# Nanobody mutants against the anti-adapter protein IraM

Target, IraM from Enterobacteriaceae: MKWKVIDSLVSPSTGTVFSCVISARNLKLVLWYEASLFLKAGDELTTSDLGFFINGRKNEIALCNVSAFNAQLWKTMREKSDCPGNGIGSPKICSNPAPCKLKTCPFGLNKASGPV

Starting nanobody, numbered sequentially along the chain: EVQLVESGGGLVQPGGSLRLSCAASGFTFSYFSMSWVRQAPGKGLEWVADISNSGSRTYYVDSVKGRFTISRDNAKKSLYLQMNSLRAEDTAVYYCARGPGRFSGEYSAEHRGQGTLVTVSS

Here is the predicted structure of the unmutated complex.
Amino acid sequence: MKWKVIDSLVSPSTGTVFSCVISARNLKLVLWYEASLFLKAGDELTTSDLGFFINGRKNEIALCNVSAFNAQLWKTMREKSDCPGNGIGSPKICSNPAPCKLKTCPFGLNKASGPV
Amino acid sequence: EVQLVESGGGLVQPGGSLRLSCAASGFTFSYFSMSWVRQAPGKGLEWVADISNSGSRTYYVDSVKGRFTISRDNAKKSLYLQMNSLRAEDTAVYYCARGPGRFSGEYSAEHRGQGTLVTVSS
């Protein structure tokens, strides 16, 4: 089954990612998964008996949950996010004062505190 | 429909062992992290252990480290908890759940079974 990623939100406190995906039949789901993988807008996903594929390449995803998309909840998650990469702008500096559990920033931001 | 069915609970003396099983159906088991949680009489849910989708990573609450082992068999769509050196405080209803239990957050939907009772009593 084919899905397209339309948006992703990082959770720095857990080291996880939420990705909104859409099927050809306009079904929207949210994938919650561990951030060893980051799905970006425009990525194509294929699920089959052969495995999980991102842009035609086999990958492993560690799903925490799959749920129906809720637009108001998604808007709230973005607005209340401490991760500046989740915002609309293009920041160069990670202004989040709290520790981030992602080992590598998927947005490429420079961290003010660095590794502890 | 997501279904999780726990089994293997029972009465055991302190220091004893039990192995819990969880049969999963209604979802692609090999895509998901899985967890065990427990509820002692009159208390809230407590996370016990997580296992990654492939089984390569495991996580435990401190009170069970070294005594409990979480494992899975993706071909059999089954999750297990080997409990050794059981103590009275391990008495609880044990639930298997889809997804990690060590996190909380948005879109956390809890899918767990009916539970299996473990009683540790002399």

All structures and binding outcomes here are computed predictions, not measurements.

## Pro100Glu

For the Pro100Glu mutant, binding to IraM probably deteriorates. The mutation replaces a rigid, nonpolar ring in the binder's CDR3 with a flexible, negatively charged side chain. Neither the starting design nor the mutant can be placed reliably on the target, so no contact explains the loss. The start remains our baseline, the best design so far.

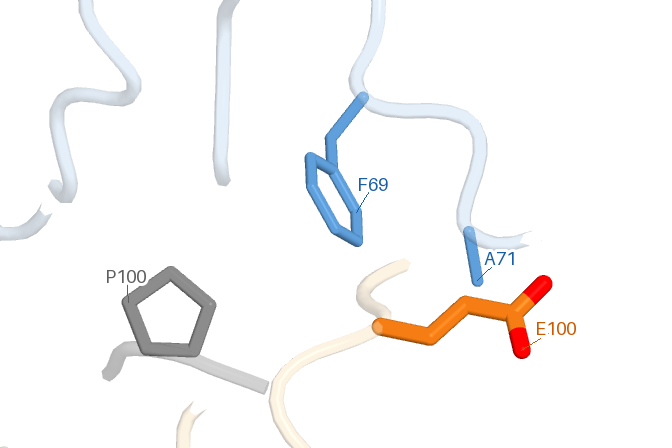
Pro100Glu, with the earlier binder laid onto the mutant's pose, shows the old side chain in gray, the new one in orange, and target Phe69 and Ala71 in blue. The close-ups each come from a single predicted structure, whose polar contacts are dashed; the text counts only contacts that most of the models share.

## Tyr31Phe

Tyr31Phe keeps predicted affinity at about the baseline level. This CDR1 mutation removes a hydroxyl and preserves the aromatic ring. The hydroxyl seems to matter little in this background, although the binding geometry is uncertain with or without it. The baseline keeps Tyr31.

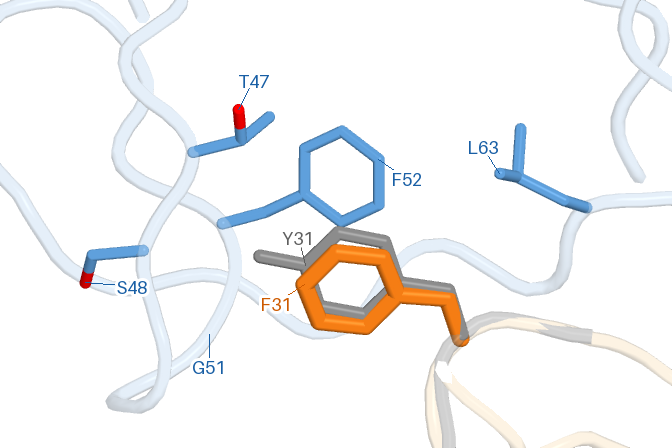
Tyr31Phe is shown with target Thr47, Ser48, Gly51, Phe52 and Leu63.

## Phe103Met/Ala109Tyr

With Phe103Met/Ala109Tyr, the nanobody likely ranks below the baseline as a binder. CDR3 trades an aromatic ring for a flexible thioether at one position and gains a bulky ring at another. With two simultaneous mutations and no trustworthy pose, we cannot say which does the harm. Neither is kept.

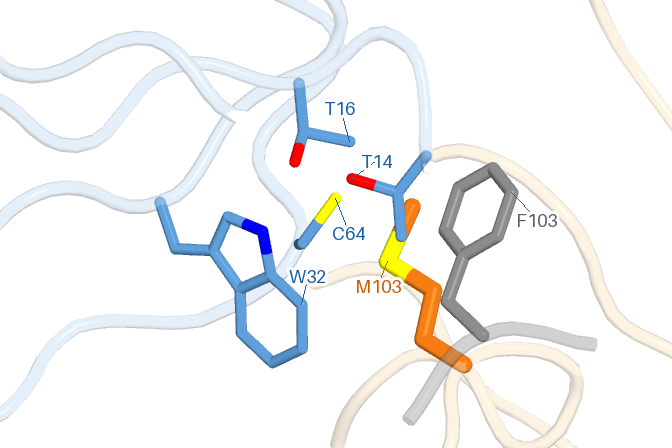
Phe103Met is shown with target Thr14, Thr16, Trp32 and Cys64.

## Ala109Leu

If Ala109Leu is made, the binder is expected to bind IraM less well. Both mutants that enlarge this CDR3 alanine lose ground, which may mean that the position prefers a small residue. There are no dependable contacts to confirm that, and Ala109 stays.

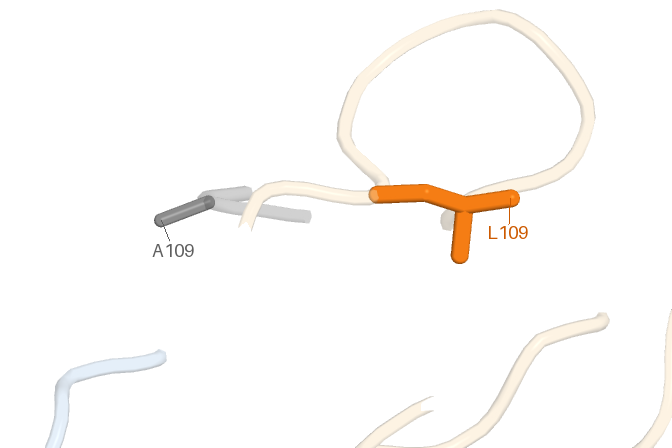
Ala109Leu is shown with the earlier binder laid onto the mutant's pose and no target residue near enough to draw.

## Asn53Ile

Here's my read on Asn53Ile: probably a loss in affinity. An amide in CDR2, able to donate and accept hydrogen bonds, gives way to a branched hydrocarbon that can do neither. Polarity may be useful here, but the interface is too uncertain to identify a partner. We keep Asn53.

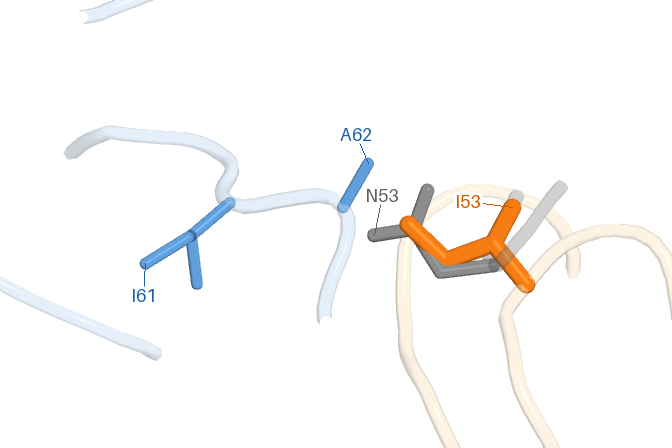
Asn53Ile is shown beside target Ile61 and Ala62.

## Tyr31Asp

For the Tyr31Asp mutant, binding probably weakens, and the baseline stands. Compare the two substitutions at this CDR1 position: phenylalanine is tolerated, while a short carboxylate is not. That suggests a need for the ring, a penalty for negative charge, or both, though neither mutant docks convincingly enough to tell.

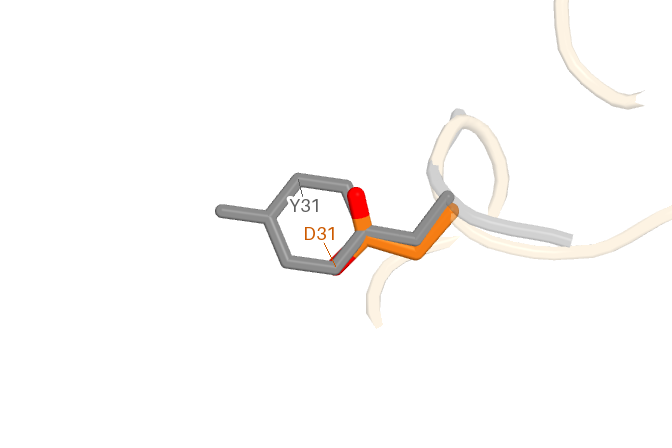
Tyr31Asp is shown with the earlier binder superposed on the mutant's pose and no target residue within drawing range.

## Asn53Trp/Phe103Tyr

Relative to the baseline, Asn53Trp/Phe103Tyr lowers predicted affinity. CDR2 receives a large indole, and the CDR3 ring gains a hydroxyl. This is another loss involving the binder's Asn53, but the mutation at 103 could equally be responsible, and the poses remain unresolved. Both are discarded.

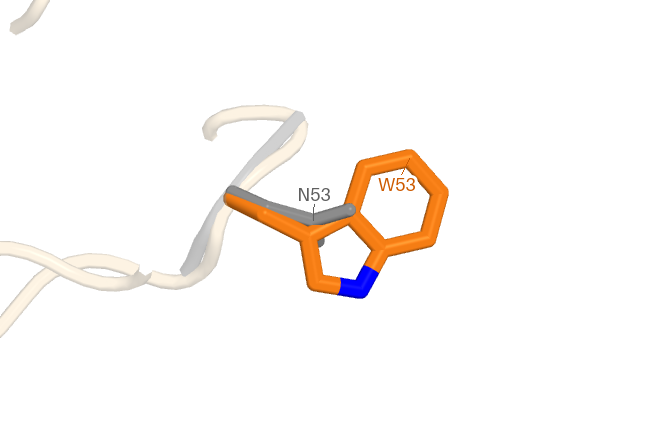
Asn53Trp is shown with the earlier binder laid onto the mutant's pose and no target residue close enough to include.

## Ser54Thr

With Ser54Thr, the nanobody likely ranks above the baseline as a binder. Threonine keeps the hydroxyl of this CDR2 serine and adds a methyl group. The complex now has a credible pose, in which Thr54 only grazes target Glu60.

So light a contact hardly explains the gain. One possibility is that the β-branched side chain restricts the loop to a useful shape. This mutant becomes the baseline.

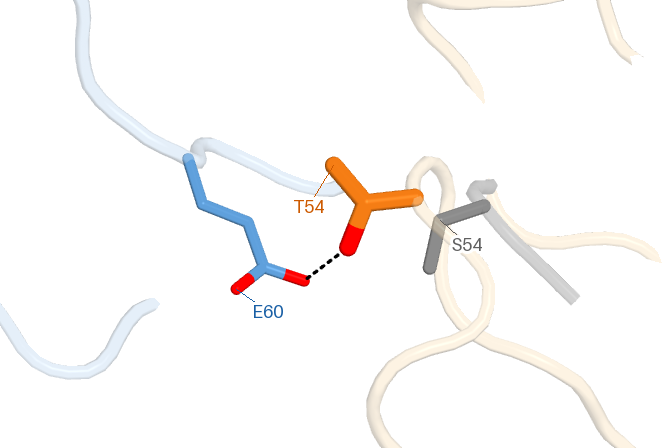
Ser54Thr is shown next to target Glu60.

## Phe32Asp

If Phe32Asp is made, the binder is predicted to bind far worse. In the baseline, Phe32 of CDR1 lies against target Leu63, Asn65 and Val66, where a loop runs into a strand. Aspartate offers little nonpolar surface to the leucine and valine, and its charge is costly to bury. That plausibly explains why the mutant loses its defined pose. Phe32 stays.

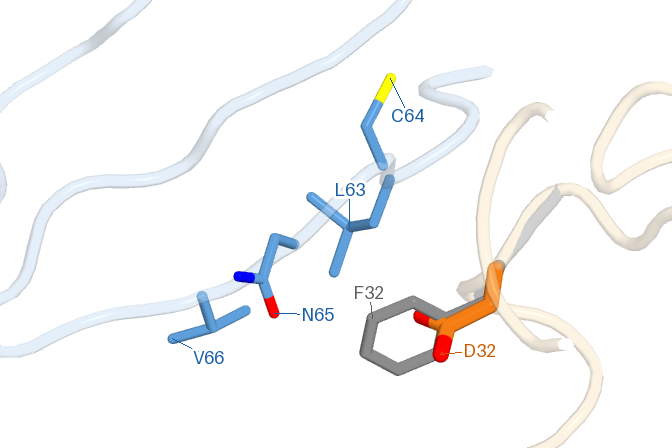
Phe32Asp, laid onto the baseline's pose, is shown with target Leu63, Cys64, Asn65 and Val66.

## Phe103Met/Ser108Lys

My read on Phe103Met/Ser108Lys is a probable loss in affinity. In the baseline's CDR3, Phe103 rests on target Thr14, Thr16, Trp32 and Glu34, while Ser108 just brushes that tryptophan. The mutant has no reliable placement. Methionine may cover this patch less well than a flat ring, or lysine may bring unwelcome length and charge. We cannot separate the two effects, and we keep neither mutation.

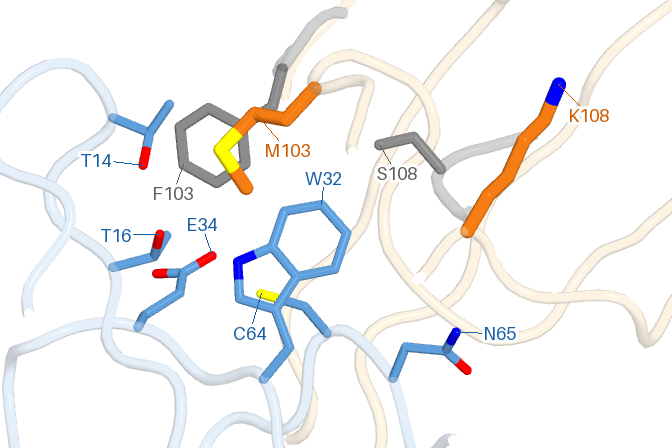
Phe103Met/Ser108Lys is shown with target Thr14, Thr16, Trp32, Glu34, Cys64 and Asn65.

## Phe103Asn

For the Phe103Asn mutant, binding probably deteriorates sharply. Here the CDR3 ring that covers target Thr14, Thr16, Trp32 and Glu34 is replaced on its own, and the pose becomes uncertain. A small polar amide is a poor substitute against an indole and threonine methyl groups, so we can infer that nonpolar packing matters here. The baseline retains Phe103.

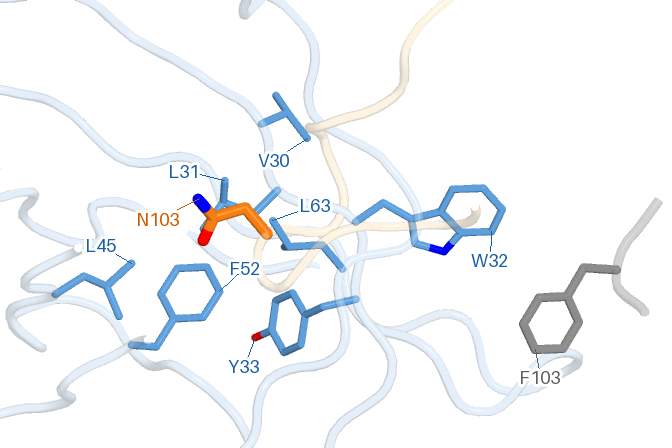
Phe103Asn, laid onto the baseline's pose, is shown with target residues including Val30, Leu31, Trp32 and Tyr33.

## Gly99Ala

Against the baseline, Gly99Ala greatly lowers predicted affinity. Gly99 of CDR3 makes only glancing contact with target Cys64, yet adding one methyl group leaves the binder without a clear pose. There may be no room for a side chain, or the loop may need backbone angles that only glycine adopts easily. Notice that a residue can matter while touching very little. Gly99 stays.

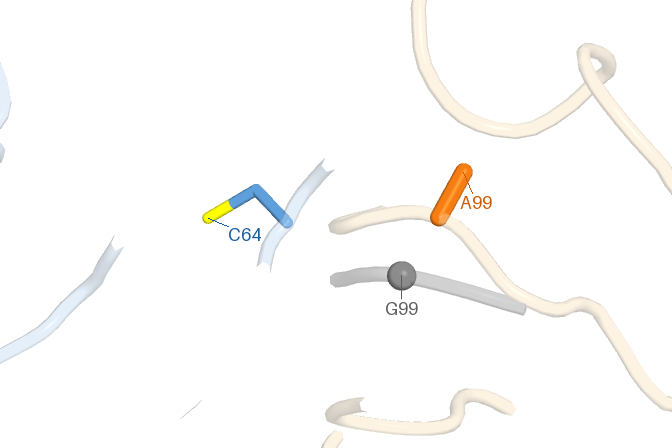
Gly99Ala, superposed on the baseline's pose, is shown near target Cys64.

## Pro100Phe

With Pro100Phe, the nanobody likely ranks far below the baseline as a binder. Pro100 of CDR3 sits against target Cys64, whereas the phenylalanine mutant cannot be positioned with confidence. Recall that glutamate also fares worse here. Since both a charged and a hydrophobic replacement lose, proline's compact shape or backbone constraint is probably what counts, and we keep it.

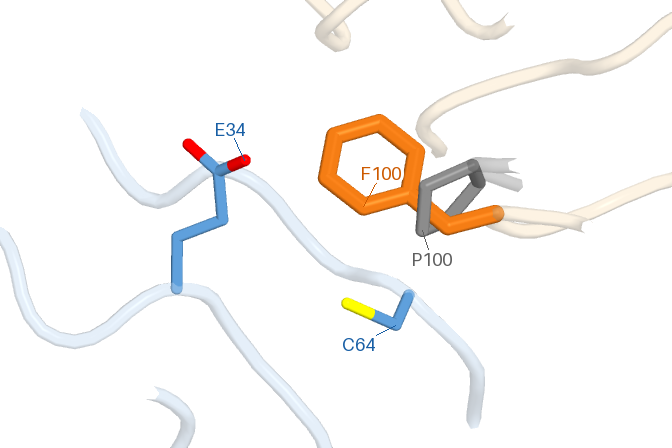
Pro100Phe is shown with target Glu34 and Cys64.

## Ser33Phe

If Ser33Phe is made, the binder is expected to bind IraM better. Ser33 of CDR1 forms a hydrogen bond to target Glu34 and a backbone-to-backbone hydrogen bond with target Leu63. Phenylalanine preserves the backbone bond and exchanges the other for packing against target Glu34, Ala62 and Cys64.

Contacts shift elsewhere too. The binder's Tyr31, Glu106 and Tyr107 gain packing against target Ile61, Leu73 and Val30, respectively, while its Arg102 loses a salt bridge to target Glu34. The broader packing apparently outweighs the lost polar interactions. Phe33 joins Thr54 in the new baseline.

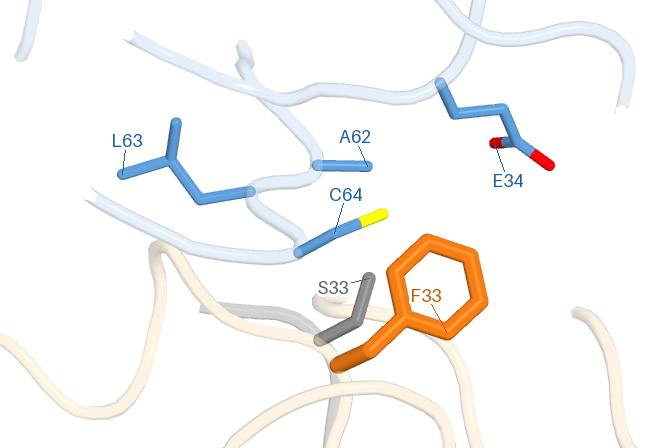
Ser33Phe is shown with target Glu34, Ala62, Leu63 and Cys64.

## Ser108Phe

Here's my read on Ser108Phe: probably a large loss in affinity. Ser108 of CDR3 lightly touches target Trp32 and Asn65, and with phenylalanine in its place no convincing complex emerges. The ring may crowd the interface or displace the binder's neighboring Tyr107. The same substitution helps at position 33, so the value of bulk depends on location. Ser108 stays.

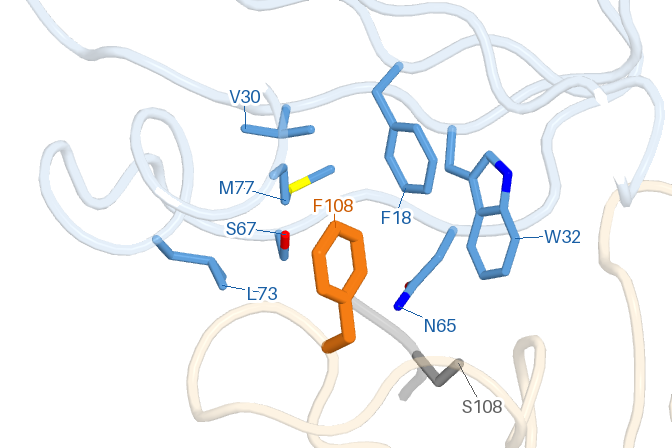
Ser108Phe is shown with target Phe18, Val30, Trp32, Asn65, Ser67, Leu73 and Met77.

## Tyr31Phe/Phe33Tyr

For the Tyr31Phe/Phe33Tyr mutant, binding probably improves. In effect, a hydroxyl moves from one CDR1 ring to another. Position 31 gives up its hydrogen bond to the backbone of target Gly51 and packs against that residue instead, still contacting target Phe52, Ile61 and Leu63. Position 33 gains a hydrogen bond to target Glu34 and continues to lie against Glu34 and Ala62, though no longer Cys64. Both positions keep their backbone bonds with target Leu63.

Tyrosine at 33 thus combines serine's hydrogen bonding with much of phenylalanine's packing. That is an attractive explanation, especially as Tyr31Phe alone is about neutral in the starting design, but the backgrounds differ, so credit belongs to the pair. The gain comes despite the binder's Arg57 now lying near target Lys103, another positive charge. Both mutations enter the baseline.

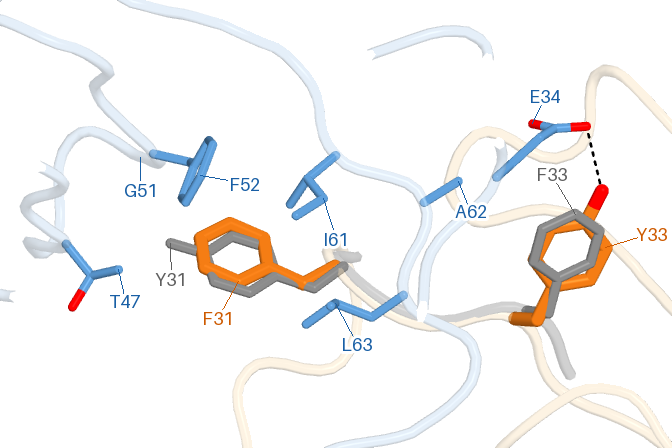
Tyr31Phe/Phe33Tyr is shown with target Glu34, Thr47, Gly51, Phe52, Ile61, Ala62 and Leu63.

## Gly99Phe/Pro100Ile

Compared with the baseline, Gly99Phe/Pro100Ile lowers predicted affinity steeply. At target Cys64, the binder's Gly99 makes marginal contact and Pro100 packs more fully, but the mutant has no dependable pose. Either mutation could be enough, since each adds bulk and alters the backbone preferences of CDR3. The glycine and proline are retained.

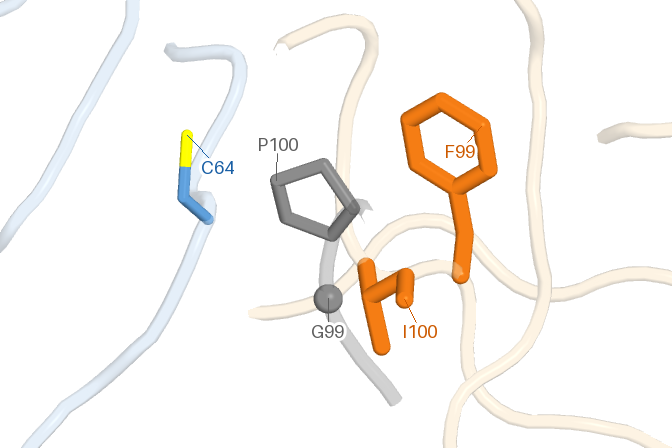
Gly99Phe/Pro100Ile is shown beside target Cys64.

## Gly99Leu

With Gly99Leu, the nanobody likely ranks far below the baseline as a binder. Pro100 is intact this time, yet replacing the glycine that skims target Cys64 again leaves the docking uncertain. Alanine and leucine both carry a large penalty, which fits a need for glycine's tiny size or conformational freedom. The baseline is unchanged.

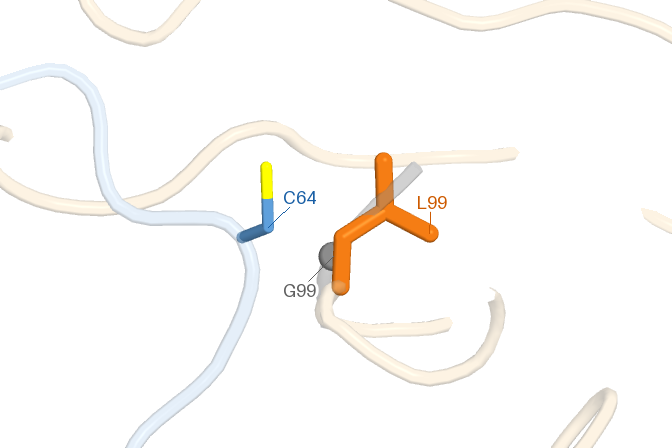
Gly99Leu, laid onto the baseline's pose, is shown with target Cys64.

## Phe103Pro

If Phe103Pro is made, the binder is predicted to bind much worse. Phe103 of CDR3 covers target Thr14, Thr16 and Trp32, whereas proline makes no consistent contact with IraM. The binder's Glu106 also loses its packing against target Leu73, and Tyr107 loses target Phe18, suggesting that proline reshapes the loop as well as removing the aromatic surface. Binder Arg57 is no longer close to target Lys103, but any relief of repulsion fails to compensate. Phe103 stays.

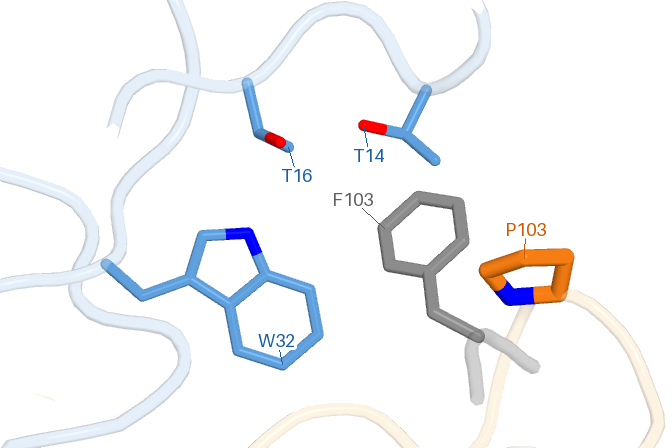
Phe103Pro is shown with target Thr14, Thr16 and Trp32.

## Tyr31Phe/Ser33Tyr/Ser54Thr

The best design of the series carries Tyr31Phe/Ser33Tyr/Ser54Thr. It is predicted to bind far better than the start, and its interface is modeled with moderate confidence.

Final sequence: EVQLVESGGGLVQPGGSLRLSCAASGFTFSFFYMSWVRQAPGKGLEWVADISNTGSRTYYVDSVKGRFTISRDNAKKSLYLQMNSLRAEDTAVYYCARGPGRFSGEYSAEHRGQGTLVTVSS

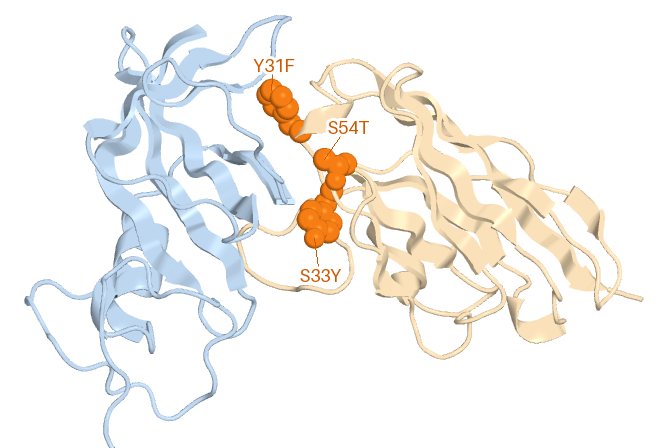
The whole complex shows IraM in pale blue and the nanobody in pale orange, with the side chains changed by Tyr31Phe/Ser33Tyr/Ser54Thr as orange spheres.

## What IraM wants from a binder

The predictions favor an aromatic CDR1 laid along target residues Ile61 to Val66, with backbone hydrogen bonds from binder positions 31 and 33 to target Leu63. Phe31 fits the largely nonpolar patch of target Gly51, Phe52, Ile61 and Leu63, and Phe32 covers target Leu63, Asn65 and Val66. Position 33 favors a ring, and tyrosine there also offers a hydroxyl to target Glu34.

In CDR2, the favored residues are polar. Asn53 hydrogen-bonds to the backbone of target Ile61, Thr54 rests against target Glu60, and Arg57 forms a salt bridge with target Glu34, although it also lies near target Lys103.

In CDR3, the models favor Gly99 and Pro100 beside target Cys64, and phenylalanine at 103 against target Thr14, Thr16 and Trp32. The binder's Tyr107 spreads across target Phe18, Val30, Ser67, Leu73 and Met77, and its Glu106 also meets that leucine. Binder Arg98, Tyr107 and Ser108 all hydrogen-bond with target Asn65. Binder positions 57, 98, 106 and 107 are never mutated here, so their importance rests on modeled contacts alone.

The predictions argue against aspartate at binder positions 31 and 32, a hydrophobic replacement for Asn53, loss of the aromatic ring at 103, bulky residues at 108 or 109, and disturbing the Gly99–Pro100 pair. They favor broad aromatic packing where IraM offers a surface for it, and small residues where CDR3 appears to need room.